# Mutating a nanobody against the antitoxin HipB

The target was HipB, a type II toxin-antitoxin system antitoxin from Gammaproteobacteria.

Target sequence: MIYSPKQLANQLLLIRTKNNWTQQDIAAKAGVKQATISNFENDPERCQLQTVFKIMQALQVHMQVSDTALNTMSDEDSW

Starting nanobody, numbered sequentially along the chain: QVQLQESGGGSVQPGGSLTLSCAASGYDDSIEANGWFRQAPGKENEGVAAISNDGRSTTYADSVKGRFTISRDNAKDTVYLRMNSLKPEDTAIYYCASLHYDSSLRFYELYWGQGTQVTVSS

Structure prediction before any mutation:
Amino acid sequence: MIYSPKQLANQLLLIRTKNNWTQQDIAAKAGVKQATISNFENDPERCQLQTVFKIMQALQVHMQVSDTALNTMSDEDSW
Amino acid sequence: QVQLQESGGGSVQPGGSLTLSCAASGYDDSIEANGWFRQAPGKENEGVAAISNDGRSTTYADSVKGRFTISRDNAKDTVYLRMNSLKPEDTAIYYCASLHYDSSLRFYELYWGQGTQVTVSS
């Protein structure tokens, strides 16, 4: 489960890696500078939400919002 | 259920080397990529290195390029992080992660190991 910007950025980094995409490849698809991708991967809490959605679209993934599972709680449920 | 076990951590002097290992068990047929992440005292988690399941793609943080090498041995279901030229700022708990894709539910999930301590001090 994803409960923080850092958890999202970590997972998206691995998705970028599995597809053999560079930061520049994703930046070009998202219409942002390469530094924006680097900053997102290193410091996602400072990234604008609009930019996060551009990055996710460039990575060909989508966000779904769902209820918390009845029998699943993690330490990351703490804020 | 995927289980990840890190090993190879320890204490070294600056300039030293360590190799971390991450052994996987459980459902490995859905693995898409593996990564090493680290958390230093008082800092947030950061990505260190990542590798695709087929080994063809690797990613490194700028702070470790040229010093660290990620690799995998699919026959052993094990991912490695070879760390050379270690610096005090490399001191952290290192976590192995495994990215999985559930094709029936069409989503990714990231599994984490327990962490292994690396300490670099003079």

Every structure and binding effect I describe was computed, and none was observed in an experiment.

## 1. L99→F

My guess from the prediction was that L99→F, in the nanobody's CDR3, weakened binding greatly. Like leucine, phenylalanine lay against the target's Q11, L14 and I15. However, the backbones of nanobody N45 and Y108 lost their hydrogen bonds to target K6 and Q11, respectively, so the ring may have nudged the partners out of register.

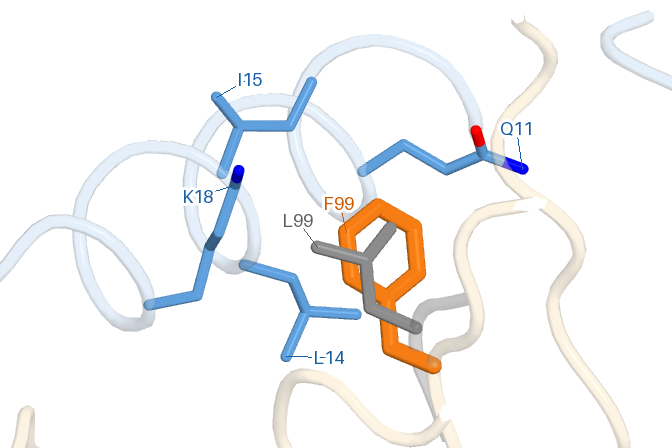
L99→F is shown with target Q11, L14, I15 and K18, with the old side chain gray, the new one orange and target residues blue. Throughout, dashed lines are the polar contacts of just the one model drawn; the text counts only contacts that most of the models share.

## 2. S52→Y

As a result of S52→Y in CDR2, predicted affinity decreased sharply. The serine had only grazed target T17 and K18, and the variant could not be placed reliably. Perhaps there was no room for a ring so near the helix.

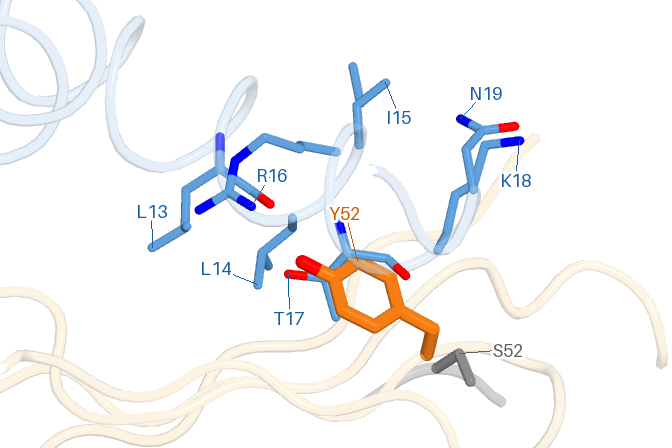
S52→Y is laid onto the parent's pose, beside target residues L13 through N19.

## 3. L99→Q

Here L99→Q lowered modelled binding. Glutamine hydrogen-bonded to the side chain and backbone of target Q11 and still met L14, but left I15. Nanobody T59 settled against target T17, while nanobody Y108 lost its hold on target K18. The new polar bonds apparently did not repay the lost contacts.

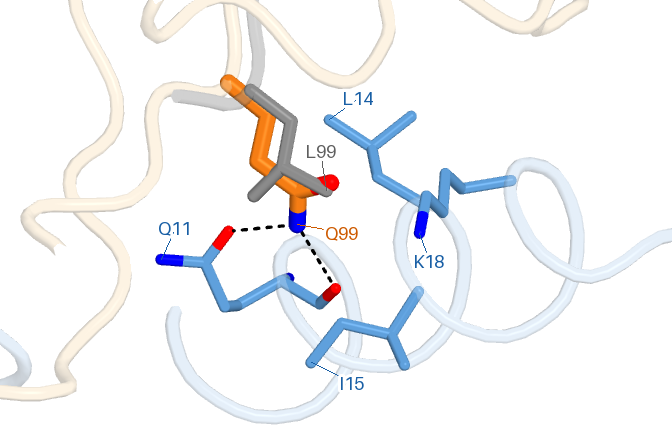
L99→Q is shown with target Q11, L14, I15 and K18.

## 4. L110→D

Once L110→D was made in CDR3, the predicted interaction was strengthened, and this variant became the parent sequence. Leucine had rested on target N10, Q11 and L14, whereas aspartate hydrogen-bonded to Q11. Nanobody Y108 lost its backbone bond to Q11 but reached target V61, and framework W112 came against target N10. I inferred that a polar side chain suited the neighbouring glutamine amide.

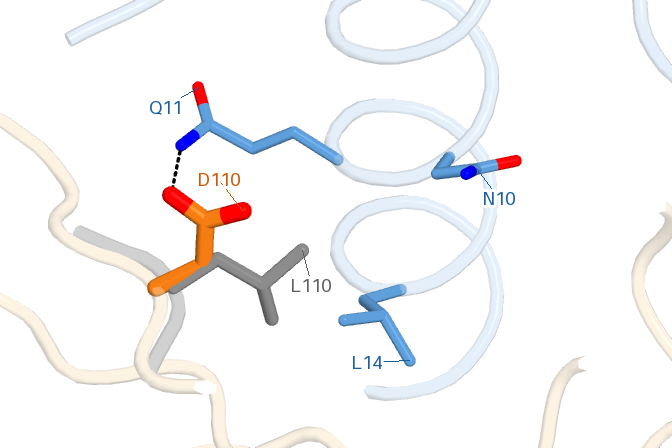
L110→D is shown with target N10, Q11 and L14.

## 5. Y108→K

Predicted affinity after Y108→K in CDR3 was much reduced. Tyrosine had covered target I15, K18 and V61 and hydrogen-bonded to K18. With lysine, no dependable complex emerged, plausibly because the ring was gone and a positive charge now faced another.

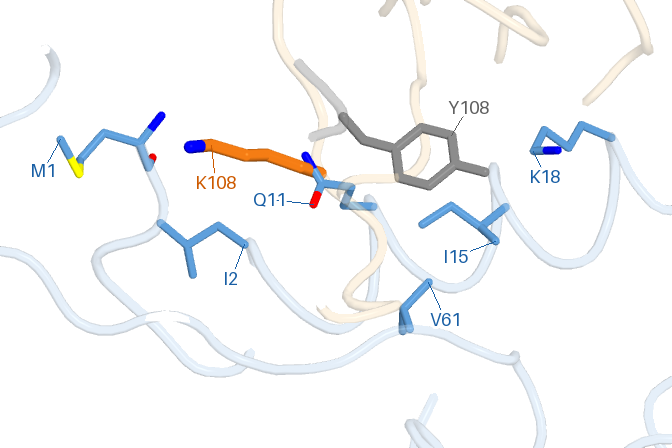
Y108→K is laid onto the parent's pose, with target M1, I2, Q11, I15, K18 and V61.

## 6. E109→T

The computed consequence of E109→T in CDR3 was roughly preserved binding. Both side chains merely brushed target Q11, so the charge seemed to matter little in this setting. The parent sequence kept its glutamate.

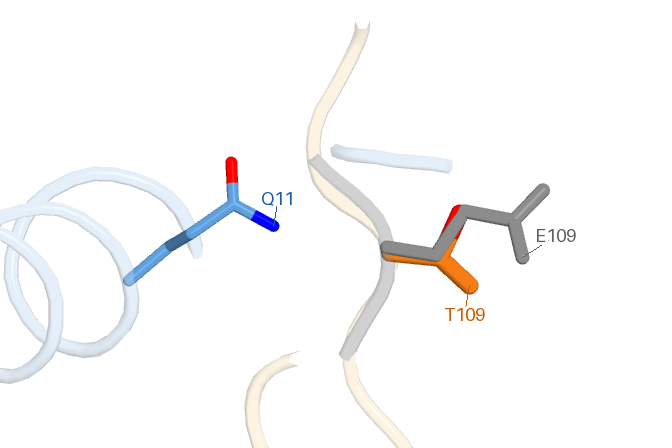
E109→T is shown with target Q11.

## 7. L99→N

My reading of the model was that L99→N weakened binding severely. In this parent, leucine sat on target L14 and I15, and with asparagine the binding arrangement became uncertain. A short amide was probably a poor cover for those hydrophobic side chains.

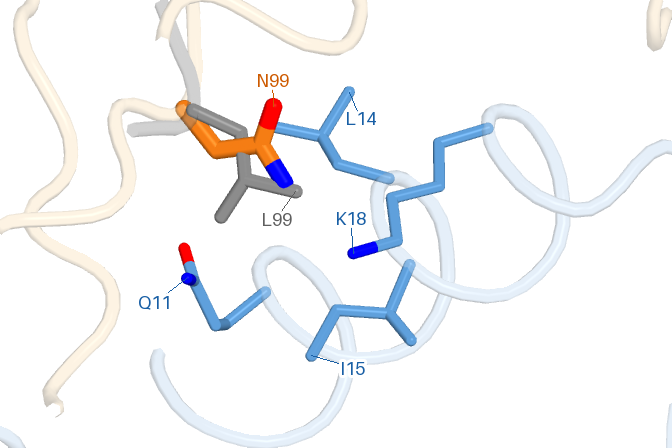
L99→N is shown with target Q11, L14, I15 and K18.

## 8. L99→Y

With L99→Y, predicted affinity decreased. Tyrosine kept target L14 and I15 and reached K18, while nanobody A33, E44 and G47 picked up contacts with target T17, S4 and N10, respectively. But nanobody E32 lost its salt bridge to K18, and nanobody N45 its hydrogen bonds to K6 and N10. Again, a ring here seemed to disturb bonds elsewhere.

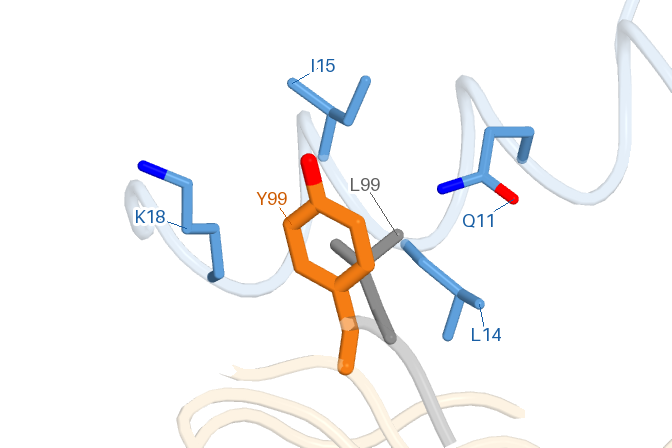
L99→Y is shown with target Q11, L14, I15 and K18.

## 9. A33→V + D110→L

Here A33→V + D110→L lowered computed binding by a wide margin. In CDR1, alanine had touched target K18, and valine added L14 and T17. The restored L110 traded the hydrogen bond to target Q11 for contact with L14. The salt bridge from nanobody E32 disappeared, as did the contact of nanobody W112 with target N10. Leucine at 110 had already fared worse than aspartate, but I could not divide this loss between the mutations.

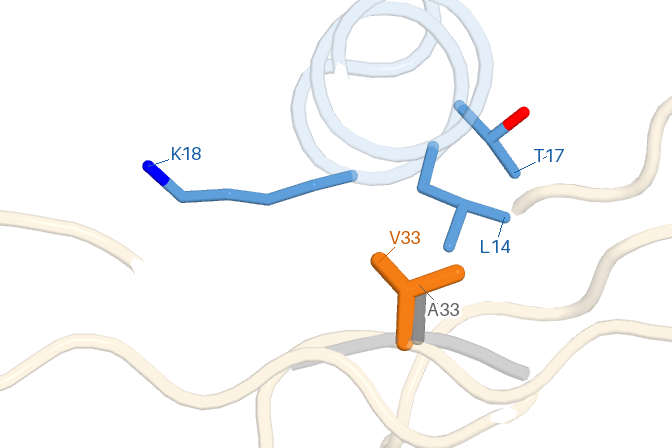
A33→V is shown with target L14, T17 and K18.

## 10. G35→M

Once G35→M was made in CDR1, the modelled interaction was badly undermined. Glycine had sat just within reach of target L14, and the methionine variant had no trustworthy placement. I suspect that the missing side chain had been leaving space for the target helix.

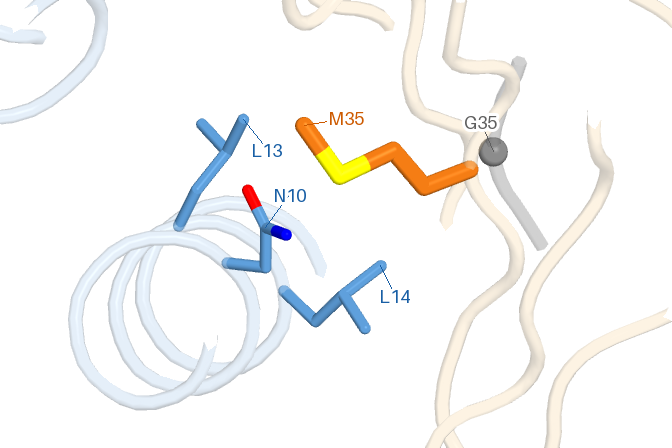
G35→M is shown with target N10, L13 and L14.

## 11. Y108→L

Expected affinity after Y108→L was greatly reduced. Leucine still met target I15 and K18, and its backbone bonded to Q11, but it lost V61 and the hydrogen bond to K18. The E32 salt bridge and the D110 bond to Q11 also vanished from the nanobody's contacts. Together with the lysine variant, this suggested that tyrosine's broad ring and hydroxyl were hard to replace.

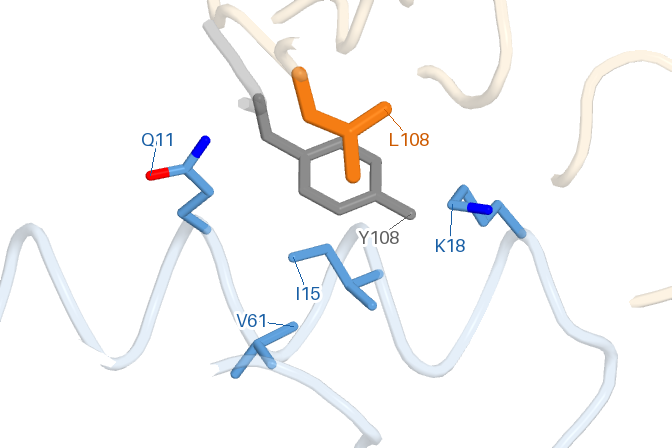
Y108→L is shown with target Q11, I15, K18 and V61.

## 12. E32→H

The predicted consequence of E32→H in CDR1 was much weaker binding. Histidine lay against target K18 as glutamate had, but formed no salt bridge. With no other contact changing, the negative charge looked like the important feature.

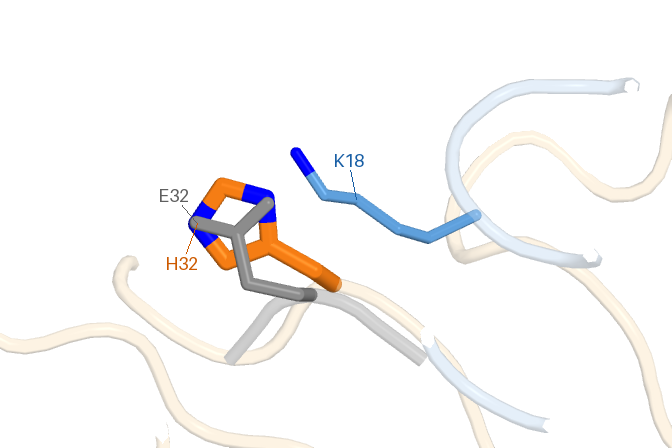
E32→H is shown with target K18.

## 13. I51→N

I judged from the prediction that I51→N in CDR2 left binding about unchanged. Either residue only skimmed target T17, and nanobody Y108 slipped off target V61 at no evident cost. The parent sequence retained isoleucine.

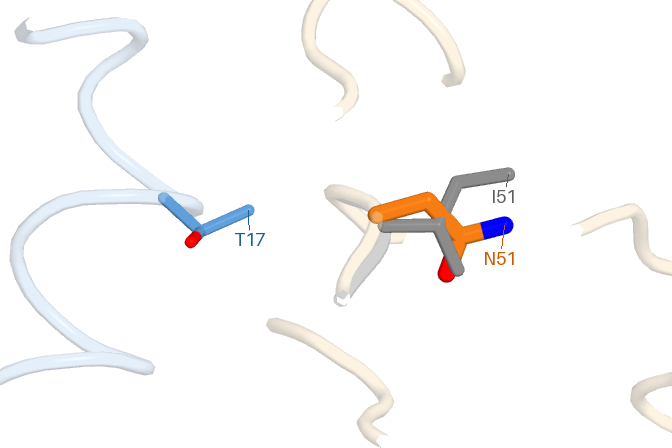
I51→N is shown with target T17.

## 14. L99→V

As a result of L99→V, computed affinity decreased. Valine touched target Q11 and L14 but fell short of I15. Nanobody A33 gained target L14, yet nanobody Y108 no longer leaned on K18, and D110 lost its bond to Q11. Smaller, larger and polar replacements had all fared worse, pointing to leucine's particular length and shape.

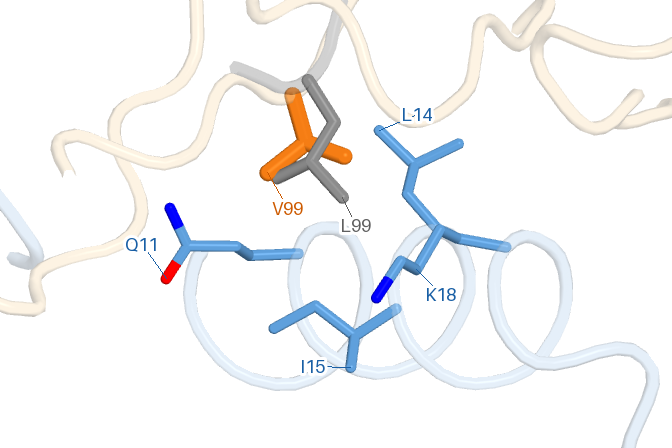
L99→V is shown with target Q11, L14, I15 and K18.

## 15. S57→G

Here S57→G in CDR2 raised predicted binding, giving a new parent sequence. Serine had hydrogen-bonded to the backbone of target T17 and to N20, which it also rested against, while glycine hardly reached either. In exchange, nanobody S52 closed onto target K18, and nanobody T59 onto L13. Glycine may have let the loop settle more snugly, outweighing the lost bonds.

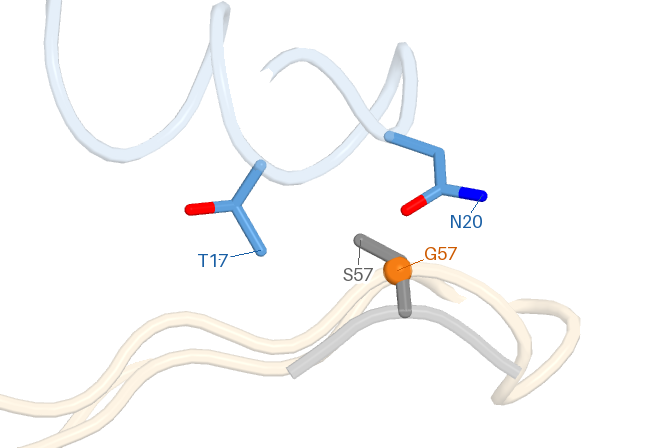
S57→G is shown with target T17 and N20.

## 16. F107→V + D110→T

Once F107→V + D110→T was made in CDR3, the computed interaction was strengthened, and both mutations were carried forward. Neither residue at 107 made lasting contact with the target. Aspartate had hydrogen-bonded to target Q11, and threonine did so through both side chain and backbone. Nanobody E109 also gained a hydrogen bond to the backbone of target M1. Threonine offered the more visible explanation, but valine could have reshaped the loop, and neither was tested alone.

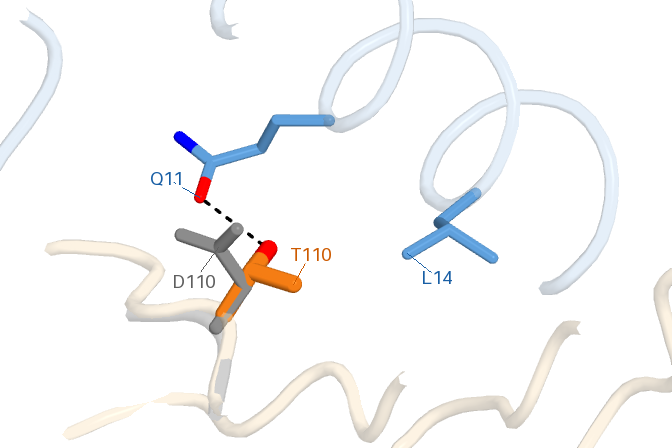
D110→T is shown with target Q11 and L14.

## 17. R56→Q

Modelled affinity after R56→Q in CDR2 was essentially unchanged. Arginine and glutamine alike stayed on the fringe of target N20, where the charge seemed to contribute little. Arginine remained in the parent sequence.

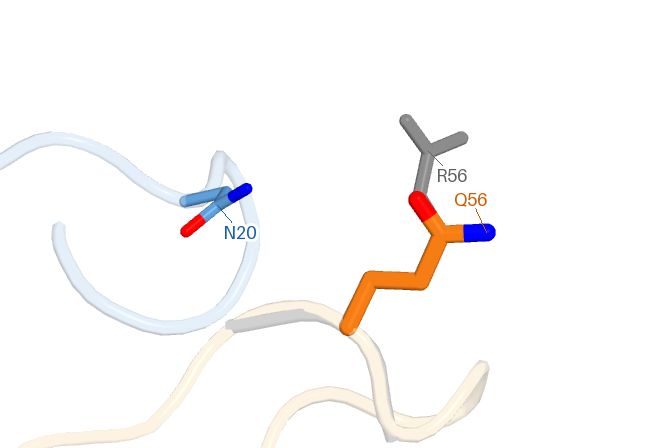
R56→Q is shown with target N20.

## 18. A33→L

The expected consequence of A33→L was markedly weakened binding. Leucine extended alanine's contact with target K18 to L14 and T17, but nanobody N45 lost its hydrogen bond to target N10, and nanobody E109 its bond to M1. The extra bulk may have shifted the whole nanobody, which would also fit the earlier variant containing valine here.

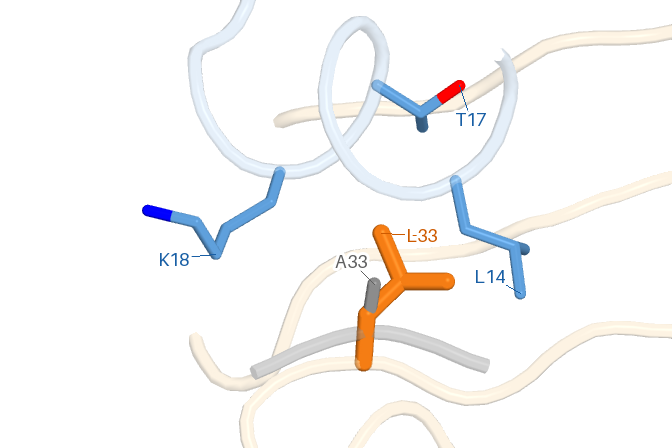
A33→L is shown with target L14, T17 and K18.

## What the predictions favored against HipB

The best design carried S57→G + F107→V + L110→T relative to the start. It was predicted to bind far better, with a confidently modelled interface.

Final sequence: QVQLQESGGGSVQPGGSLTLSCAASGYDDSIEANGWFRQAPGKENEGVAAISNDGRGTTYADSVKGRFTISRDNAKDTVYLRMNSLKPEDTAIYYCASLHYDSSLRVYETYWGQGTQVTVSS

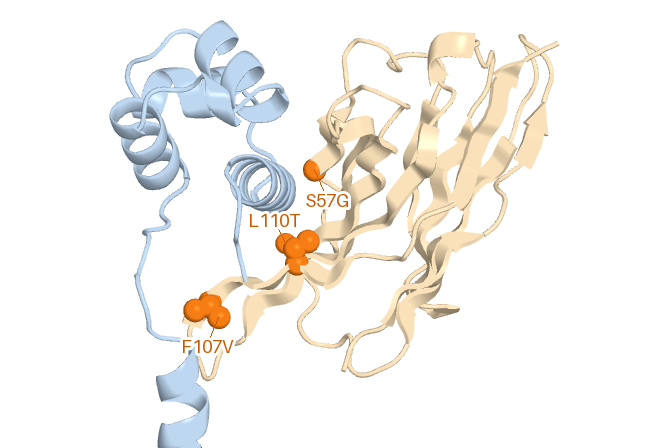
The whole final complex is shown with the target pale blue, the nanobody pale orange and the side chains that differ from the start as orange spheres.

The interface centred on the target's helical stretch from K6 to K18. Over its hydrophobic L14 and I15, the predictions favored leucine at nanobody position 99. Around target K18, they favored a negative glutamate at nanobody 32 and a tyrosine at 108, which also covered I15 and V61. Facing target Q11, they preferred a small hydrogen-bonding residue at nanobody 110, either aspartate or, alongside V107, threonine.

Framework F37, N45 and W112 held the region around target N10, while CDR2's A50 and T59 met target T17, although none of these was mutated. Nanobody positions 51, 56 and 109 each tolerated the substitution tried.

Elsewhere the predictions favored staying small, with alanine at nanobody 33, glycine at 35 and 57, and serine at 52. They argued against added bulk at 33, 35 and 52, against rings, amides or a shorter chain at 99, and against giving up the charged and aromatic partners of target K18.